The target was a CdvA-like coiled-coil domain-containing protein from a Candidatus Bathyarchaeota archaeon. Its binding site combined one face of a helix with neighboring strands and loops.

Target sequence: MDYSKILGLPVKDIYEREIGTLVGFEIDSRGTPSNFFIMMPNGSFLKVDGEAVEAGKEYVVLKNFWKIRAESLIRSIEITRRRLEALEKLRQEHQIPTNIYDELKNTYTKDMNELNNKITELVSELTKVQEDLKNRLDMMTRIRSINRVQLSTGEVDEISYKAAETMIESNLDITLLEIKETESILARLKNLKQKTSHEPAVSQRSNFIELLRALNNNRQQNADSPLVVRLQSVVQSQQQ

The starting design was a 74-residue minibinder with two helices: RRRRRRDDDDDLERDIRRLLRLFREFSSQFAHFFGRAFRNGDGDEDTIEFELRRFMRNMRNLLEILELIRRKRR

Structure prediction before any mutation:
């Protein structure tokens, strides 16, 4: 793909909301984009993984990159934990020289520590994103209330009120969905960090199985929940 | 009386333009989502249902605006 033609394109999220402008990228040794840089309207920059971006002719789509990063961290922790378990089994079975065991043990333990640091960073970023979403929700609620009062006083005509209300309603559902998704991801990341930093190796295998069940349940609930629960809530509020 | 009629016509034109602007925006959002979901073949069924229901609600709201415009003319 000719990446020189992609610079300057608008970036939209999966809900067609404007995120910013694509202003740069980095390419790895295979010629594949490893990172993209997006300038937001306030002039700040967002660095996203190459896999979170879907290129198009007229605009670029930013996928749900927090979910992608969380799933990548979970997979990396799973693999590193399995490596530590296999390493301990090989030592107990006298199938690995002691010097190689010590080297690998140190490497895998360092990898686990780095992964826990990345979880902390992602939790901090997601907490800030969720705070911004909650502030946006509060603003929309305030605006709807002001509009309803001004409709009742006759300061705003009915058609103008309905037009604004329609736009706010259309974006409210998306904001609520995003709050739920960030909350779910935050809970999963905090639970994962607590289990990996707190328990010994035997407990780690048991906790790993429990974590996989929780992640599968959360993924299934998120796949069903964002669309179905949101649509059911919207339908019920329209019927009332 | 002449001014009253001109003001009513201007209000109608403004109302229709606002309705058409909302219709174009919602239709564009849905068409772009639909095109992406089918082109990539990776559209989540729950996400498709969410966007369809949102589009349907938006269209119902536009019909309500149209009805309000019709009542104002009476």
């Amino acid at each position: 793909m000719d990446y020189s033609k992609i610079l300057g394109l608008p970036v939209k999220d999966i809900y067609e909301r404007e995120i910013g402008t694509l202003v740069g990228f980095e390419i790895d040794s295979r010629g594949t984009p490893s990172n993209f840089f997006i300038m937001m309207p306030n002039g700040s920059f967002l660095k996203v993984d190459g896999e979170a971006v879907e290129a198009g002719k007229e605009y670029v789509v930013l996928k749900n990159f927090w979910k992608i990063r969380a799933e990548s961290l979970i997979r990396s922790i799973e693999i590193t934990r399995r490596r530590l378990e296999a390493l301990e089994k090989l030592r107990q079975e006298h199938q690995i020289p002691t010097n190689i065991y010590d080297e690998l043990k140190n490497t895998y333990t360092k990898d686990m520590n780095e992964l826990n640091n990345k979880i902390t960073e992602l939790v901090s970023e997601l907490t800030k994103v969720q705070e911004d979403l909650k502030n946006r929700l509060d603003m929309m609620t305030r605006i709807r209330s002001i509009n309803r009062v001004q409709l009742s006083t006759g300061e705003v005509d009915e058609i103008s009120y309905k037009a604004a209300e329609t736009m706010i309603e259309s974006n409210l559902d998306i904001t609520l969905l995003e709050i739920k998704e960030t909350e779910s991801i935050l809970a999963r990341l905090k639970n994962l960090k607590q289990k990996t930093s707190h328990e010994p190796a035997v407990s780690q295998r048991s906790n790993f199985i429990e974590l996989l069940r929780a992640l599968n349940n959360n993924r299934q609930q998120n796949a069903d929940s964002p669309l179905v629960v949101r649509l059911q809530s919207v339908v019920q509020s329209q019927q009332q | 009386r002449r001014r009253r009629r001109r003001d009513d016509d201007d209000d109608l034109e403004r109302d229709i333009r606002r309705l058409l602007r909302l219709f174009r925006e919602f239709s564009s959002q849905f068409a772009h989502f639909f095109g992406r979901a089918f082109r990539n073949g990776d559209g989540d069924e729950d996400t498709i249902e969410f966007e369809l229901r949102r589009f349907m609600r938006n269209m119902r709201n536009l019909l309500e605006i149209l009805e309000l415009i019709r009542r104002k003319r009476r």

The site ran from target Asp157 to Leu177, with nonpolar Ile159, Ala163, Met167 and Ile174 set among polar and charged residues, and extended to a patch around Ile14, Glu16 and Val61. Every structure and binding outcome here came from prediction, with nothing measured. Each step made replacements in the parent, the best binder so far, and was judged against it.

The first step combined p.Arg36Lys, p.Phe50Trp and p.Arg53Trp, and its predicted effect was neutral. Binder Arg36 had hydrogen-bonded to the backbone of target Ile14, formed a salt bridge with Glu16 and rested against Val61, whereas lysine only grazed Ile14. Trp50 kept the phenylalanine's contacts with target Asp173 and Leu177 but lost Tyr15 and Ile174, and position 53 had no lasting contact either way. The binder also shifted. These losses did not explain the unchanged outcome, and the parent stayed.

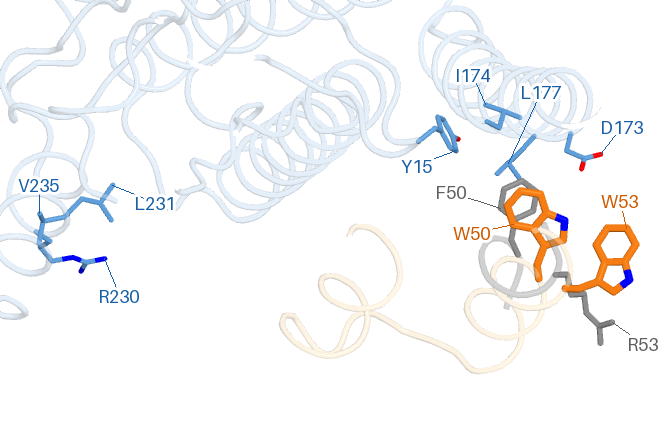
Replacements p.Phe50Trp and p.Arg53Trp near target Tyr15, Asp173, Ile174 and Leu177, with old side chains gray, new ones orange and target residues blue. These views use one predicted model apiece and draw its polar contacts as dashes; the description keeps to bonds found in a majority of the models.

Together, p.Asn40Thr, p.Glu49Tyr and p.Arg57Gln were computed to be unfavorable. In the parent, binder Asn40 hydrogen-bonded to target Glu54, Arg57 formed a salt bridge with Asp173, and Glu49 had no stable partner. Neutral glutamine could not supply that charge pairing, but the variant could not be placed reliably on the target, and no single replacement could be blamed.

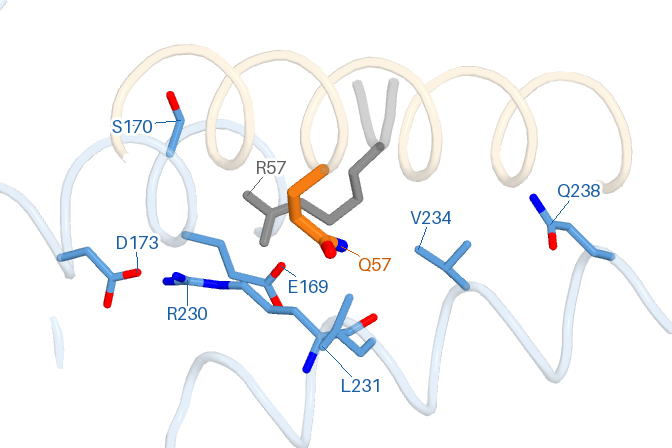
Replacement p.Arg57Gln near target Glu169, Ser170 and Asp173.

Alone, p.Glu49Asp made no appreciable predicted difference. It shortened an acidic side chain on the binder's second helix, and neither version engaged the target steadily. Binder Arg54 lost its hydrogen bond to the backbone of target Ser170, at no evident cost. The parent was retained.

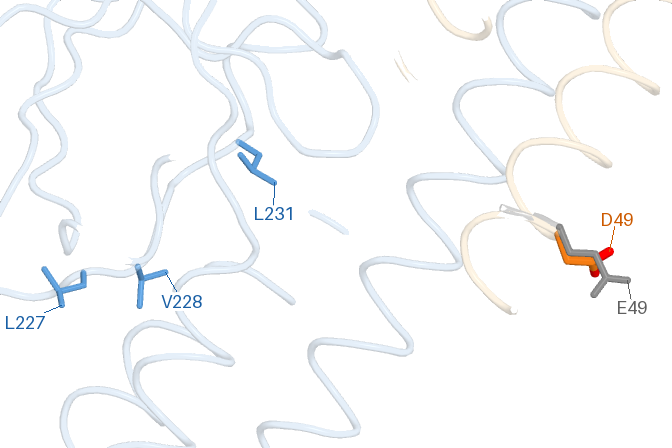
Replacement p.Glu49Asp near target Leu227, Val228 and Leu231.

For p.Arg18Leu with p.Leu68Met, the predicted effect was positive. Leu18, on the binder's first helix, gave up the arginine's hydrogen bond to target Ser160 but stayed against Ala163, a small nonpolar neighbor suited to leucine. Met68 touched target Glu158, Ile159 and Lys162, as leucine had. Elsewhere, binder Arg14 picked up Ser160 and a salt bridge to Asp157, while binder Arg71 paired with Glu158. The gain could not be assigned to either replacement, and both entered the new parent.

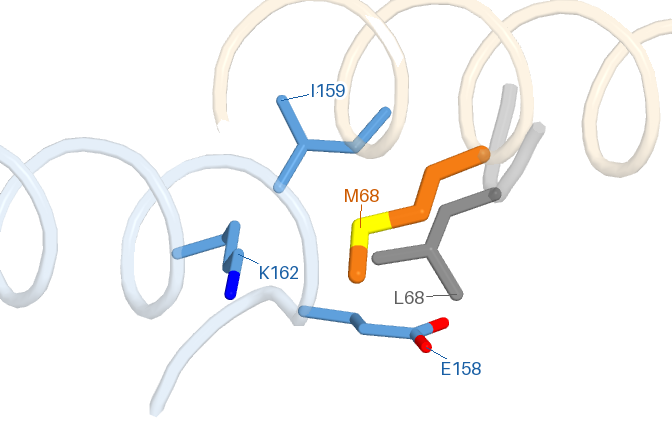
Replacement p.Leu68Met beside target Glu158, Ile159 and Lys162.

Next came p.Thr47Arg, computed to be strongly favorable. Threonine, on the binder's second helix, had made no consistent contact. Arginine reached the loop backbone at target Ile14 with a hydrogen bond and also lay against Leu177. Its length and hydrogen-bond-donating tip probably let it tie the loop patch to the target helix. This variant became the parent.

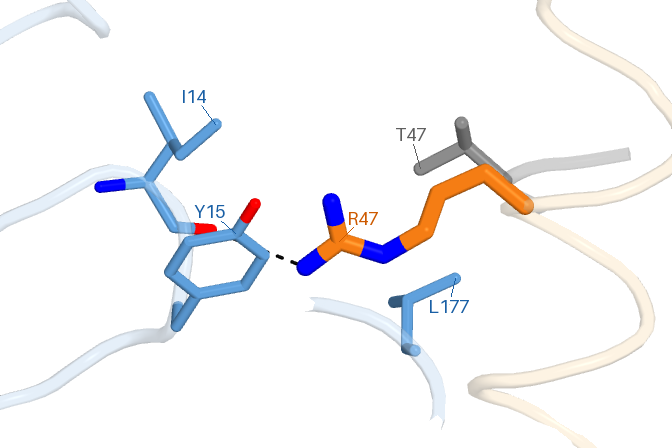
Replacement p.Thr47Arg with target Ile14, Tyr15 and Leu177.

The combination of p.Leu22Ile, p.Arg54Glu and p.Arg57Tyr had a large negative predicted effect. Ile22 preserved the leucine's contacts with target Ala163 and Met167. Binder Arg54 had hydrogen-bonded to Ser170 and lain along Asp173 and Ile174, but glutamate put a negative charge beside Asp173. Tyr57 hydrogen-bonded to target Glu169 yet lacked the arginine's salt bridges to Glu169 and Asp173. New contacts with target Arg205 and Arg219 did not compensate. Removing positive charge opposite an acidic patch was a plausible cause, though it was not isolated.

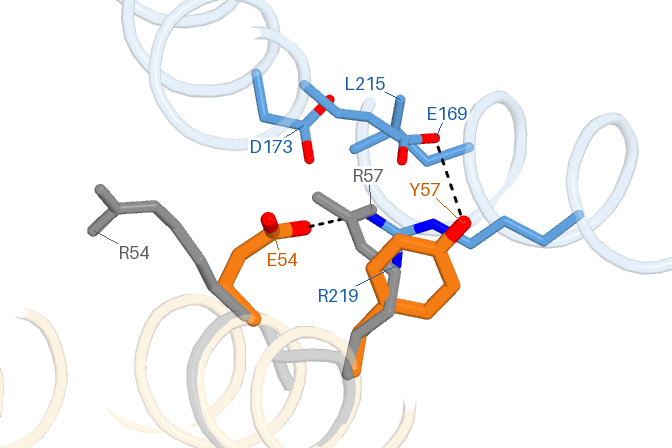
Replacements p.Arg54Glu and p.Arg57Tyr near target Glu169, Asp173 and Arg219, with the old binder laid onto the new pose.

By itself, p.Ile65Thr was computed to be strongly unfavorable. Binder Ile65 had nestled against target Lys162 and Ala163, while the smaller, more polar threonine only brushed Ile159 and Lys162. Neighboring binder Glu64 also stopped leaning on Lys162. The position seemed to need nonpolar bulk to cover the alanine and the hydrocarbon stem of the lysine, so isoleucine stayed.

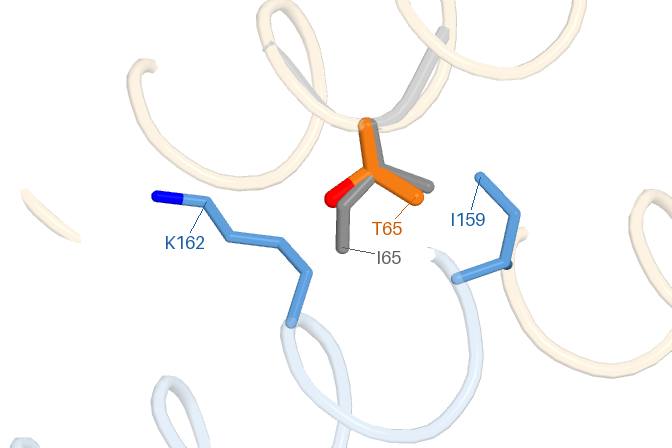
Replacement p.Ile65Thr near target Ile159 and Lys162, with the old binder laid onto the new pose.

With p.Arg5Ser, predicted binding was essentially unchanged. This binder residue sat in the N-terminal loop and had no regular target contact as either amino acid. The salt bridge between binder Arg57 and target Glu169 disappeared, suggesting that this particular pairing was dispensable. The serine was not adopted.

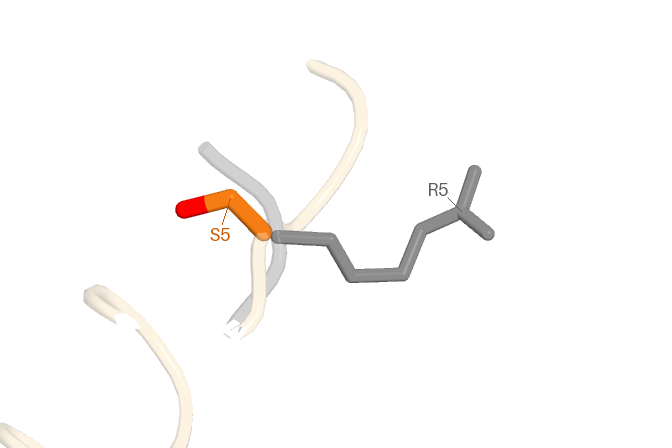
Replacement p.Arg5Ser, with no target residue close enough to draw.

A step joining p.Phe26His, p.Arg57Ala and p.Arg71Tyr proved sharply negative in the predictions. In the parent, binder Phe26 rested on target Thr166, Arg57 engaged Glu169 and Asp173, and Arg71 had only marginal contact with Glu158. Histidine made the ring more polar, and alanine removed both reach and charge. Either might have hurt, but no trustworthy binding arrangement emerged to show what happened.

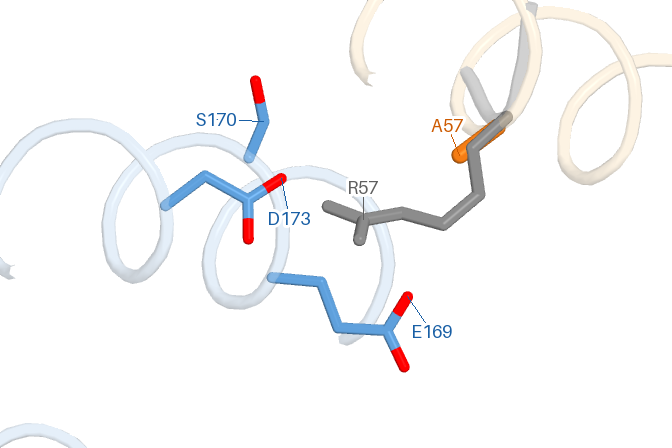
Replacement p.Arg57Ala near target Glu169, Ser170 and Asp173, with the variant laid onto the parent's pose.

When p.Asp15Asn, p.Arg36His and p.Arg47Phe were introduced, the computed result was highly unfavorable. Asn15 stayed on target Ile159 and removed a like-charge approach to Asp157, which should have been welcome. However, His36 merely skimmed target Glu54 and Val61, losing the Glu16 salt bridge, and Phe47 lay against Tyr15 and Leu177. Both arginines had hydrogen-bonded to the Ile14 backbone and neither substitute did, so the binder may have lost its hold on that loop.

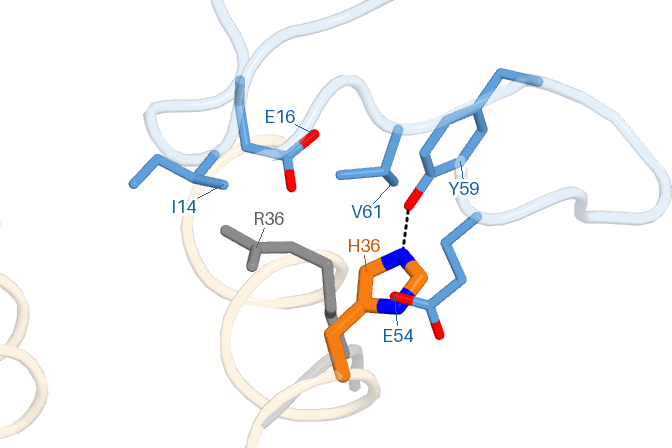
Replacement p.Arg36His with target Ile14, Glu16, Glu54 and Val61.

The single replacement p.Arg47Tyr had a negative predicted effect. Tyrosine touched target Ile14, Leu177 and Glu181 and hydrogen-bonded to Glu181, but it lacked the arginine's bond to the Ile14 backbone. Threonine and phenylalanine had lacked it too. That bond, perhaps with the positive charge, appeared more valuable than broader contact, and Arg47 remained in the parent.

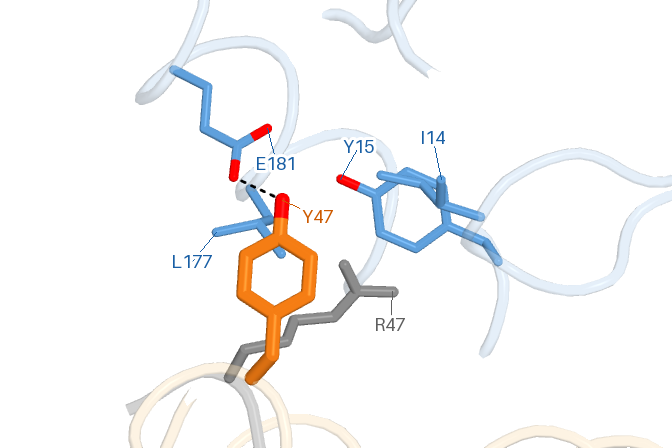
Replacement p.Arg47Tyr with target Ile14, Tyr15, Leu177 and Glu181.

Pairing p.Leu22Val with p.Arg36Val was computed to be very unfavorable. The shorter Val22 kept target Met167 but no longer reached Ala163. Val36 touched Ile14 without the arginine's hydrogen bond or its salt bridge to Glu16, and binder Asn61 lost its hydrogen bond to Glu169. Valine also favors helices less than either original residue. Since Lys36 had shed the same polar contacts in a neutral step, their loss alone was not a sufficient explanation.

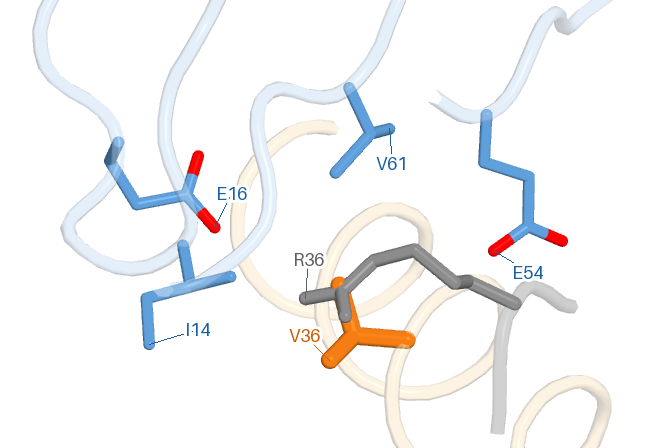
Replacement p.Arg36Val with target Ile14, Glu16, Glu54 and Val61.

The predicted effect of p.Asp46Glu was negligible. Binder Asp46 had no steady partner, whereas the longer glutamate formed a salt bridge with target Lys180. Ion pairs at an interface's edge often add little because water competes for both charges, which may have applied here. The parent stood.

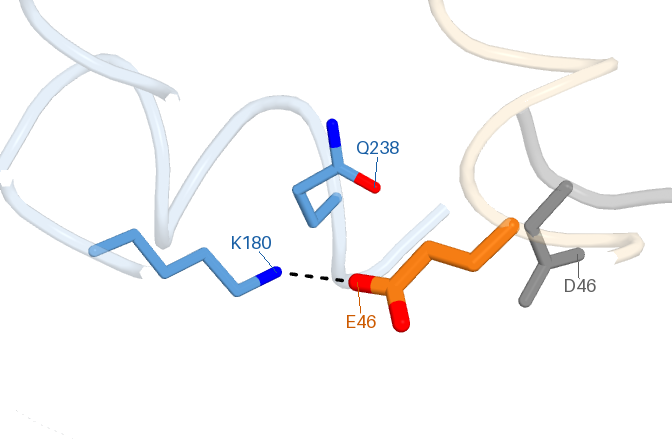
Replacement p.Asp46Glu near target Lys180 and Gln238.

For p.Arg21Tyr, the computed outcome was about level with the parent. Neither side chain at this first-helix position held on to the target, so the ring added nothing visible. Binder Arg57 again lost its Glu169 salt bridge without a clear penalty, and the replacement was not kept.

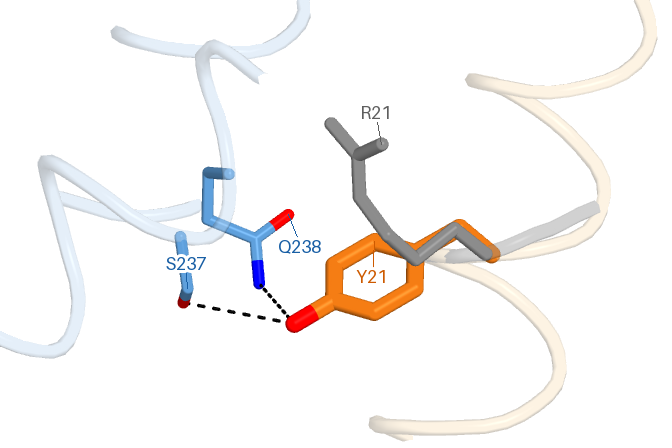
Replacement p.Arg21Tyr near target Ser237 and Gln238.

Combining p.Asp15Ile, p.Arg54Lys and p.Met68Glu gave a strongly negative predicted effect. In the parent, binder Asp15 and Met68 both touched target Ile159, and Arg54 hydrogen-bonded to Ser170. Lysine kept the charge but not arginine's broad hydrogen-bonding head, while Glu68 would have brought an acid close to target Glu158 and nonpolar Ile159. These remained only possible causes, because the variant's position on the target was uncertain.

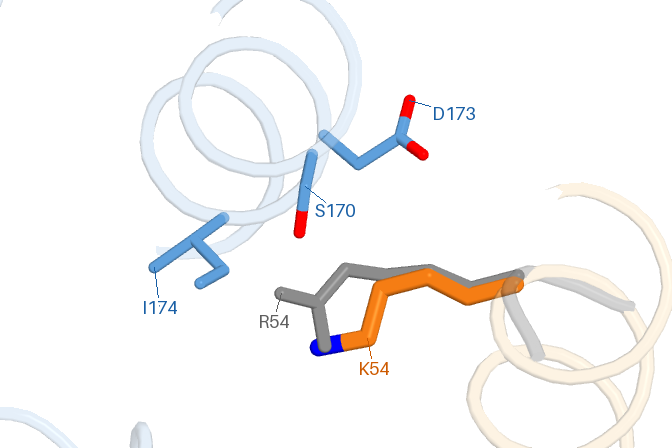
Replacement p.Arg54Lys near target Ser170, Asp173 and Ile174.

The step comprising p.Glu25His, p.His32Gly and p.Arg73Ala was computed to be favorable. Binder Glu25 had no lasting contact, but histidine settled against target Met167, and neighboring binder Phe26 gained Met167 and Ser170. Gly32 gave up the histidine's packing against target Lys12 and Tyr59, only just reaching Glu16 and Tyr59. Position 73 stayed unengaged, and binder Arg47 lost touch with Leu177. Better coverage of the methionine may have helped, although no replacement was tested alone. All three were carried forward.

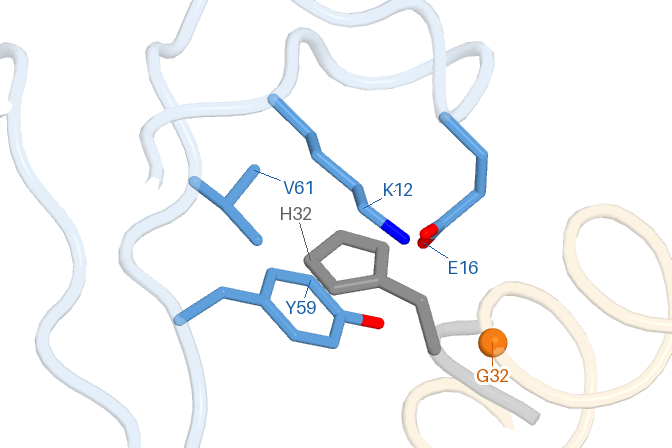
Replacement p.His32Gly near target Lys12, Glu16, Tyr59 and Val61.

This variant was the best overall, with a confidently modeled interface and a far better predicted outcome than the start. It carried p.Arg18Leu, p.Glu25His, p.His32Gly, p.Thr47Arg, p.Leu68Met and p.Arg73Ala.

Final sequence: RRRRRRDDDDDLERDIRLLLRLFRHFSSQFAGFFGRAFRNGDGDEDRIEFELRRFMRNMRNLLEILEMIRRKAR

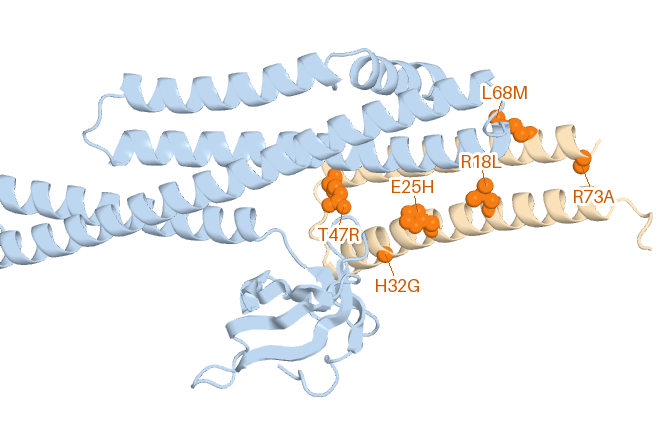
The whole final complex, with the target pale blue, the binder pale orange and side chains that differ from the start shown as orange spheres.

The predictions most clearly favored two binder features, each supported by a single replacement: arginine at 47, reaching the backbone of target Ile14, and nonpolar bulk at 65, against Lys162 and Ala163. Tyrosine at 47 and threonine at 65 were the choices to avoid.

With less certainty, since the evidence came from combined replacements, they favored covering target Ile159, Ala163 and Met167 with binder Leu18, Leu22, His25, Phe26 and Met68. They also favored keeping arginines at 54 and 57 opposite target Ser170, Glu169 and Asp173, and probably at 36 beside Ile14 and Glu16. Acids facing the target's acidic residues and shortened side chains at 22 and 36 appeared only in poorer designs, while the replacements tried at peripheral positions 5, 21, 46 and 49 offered no predicted gain.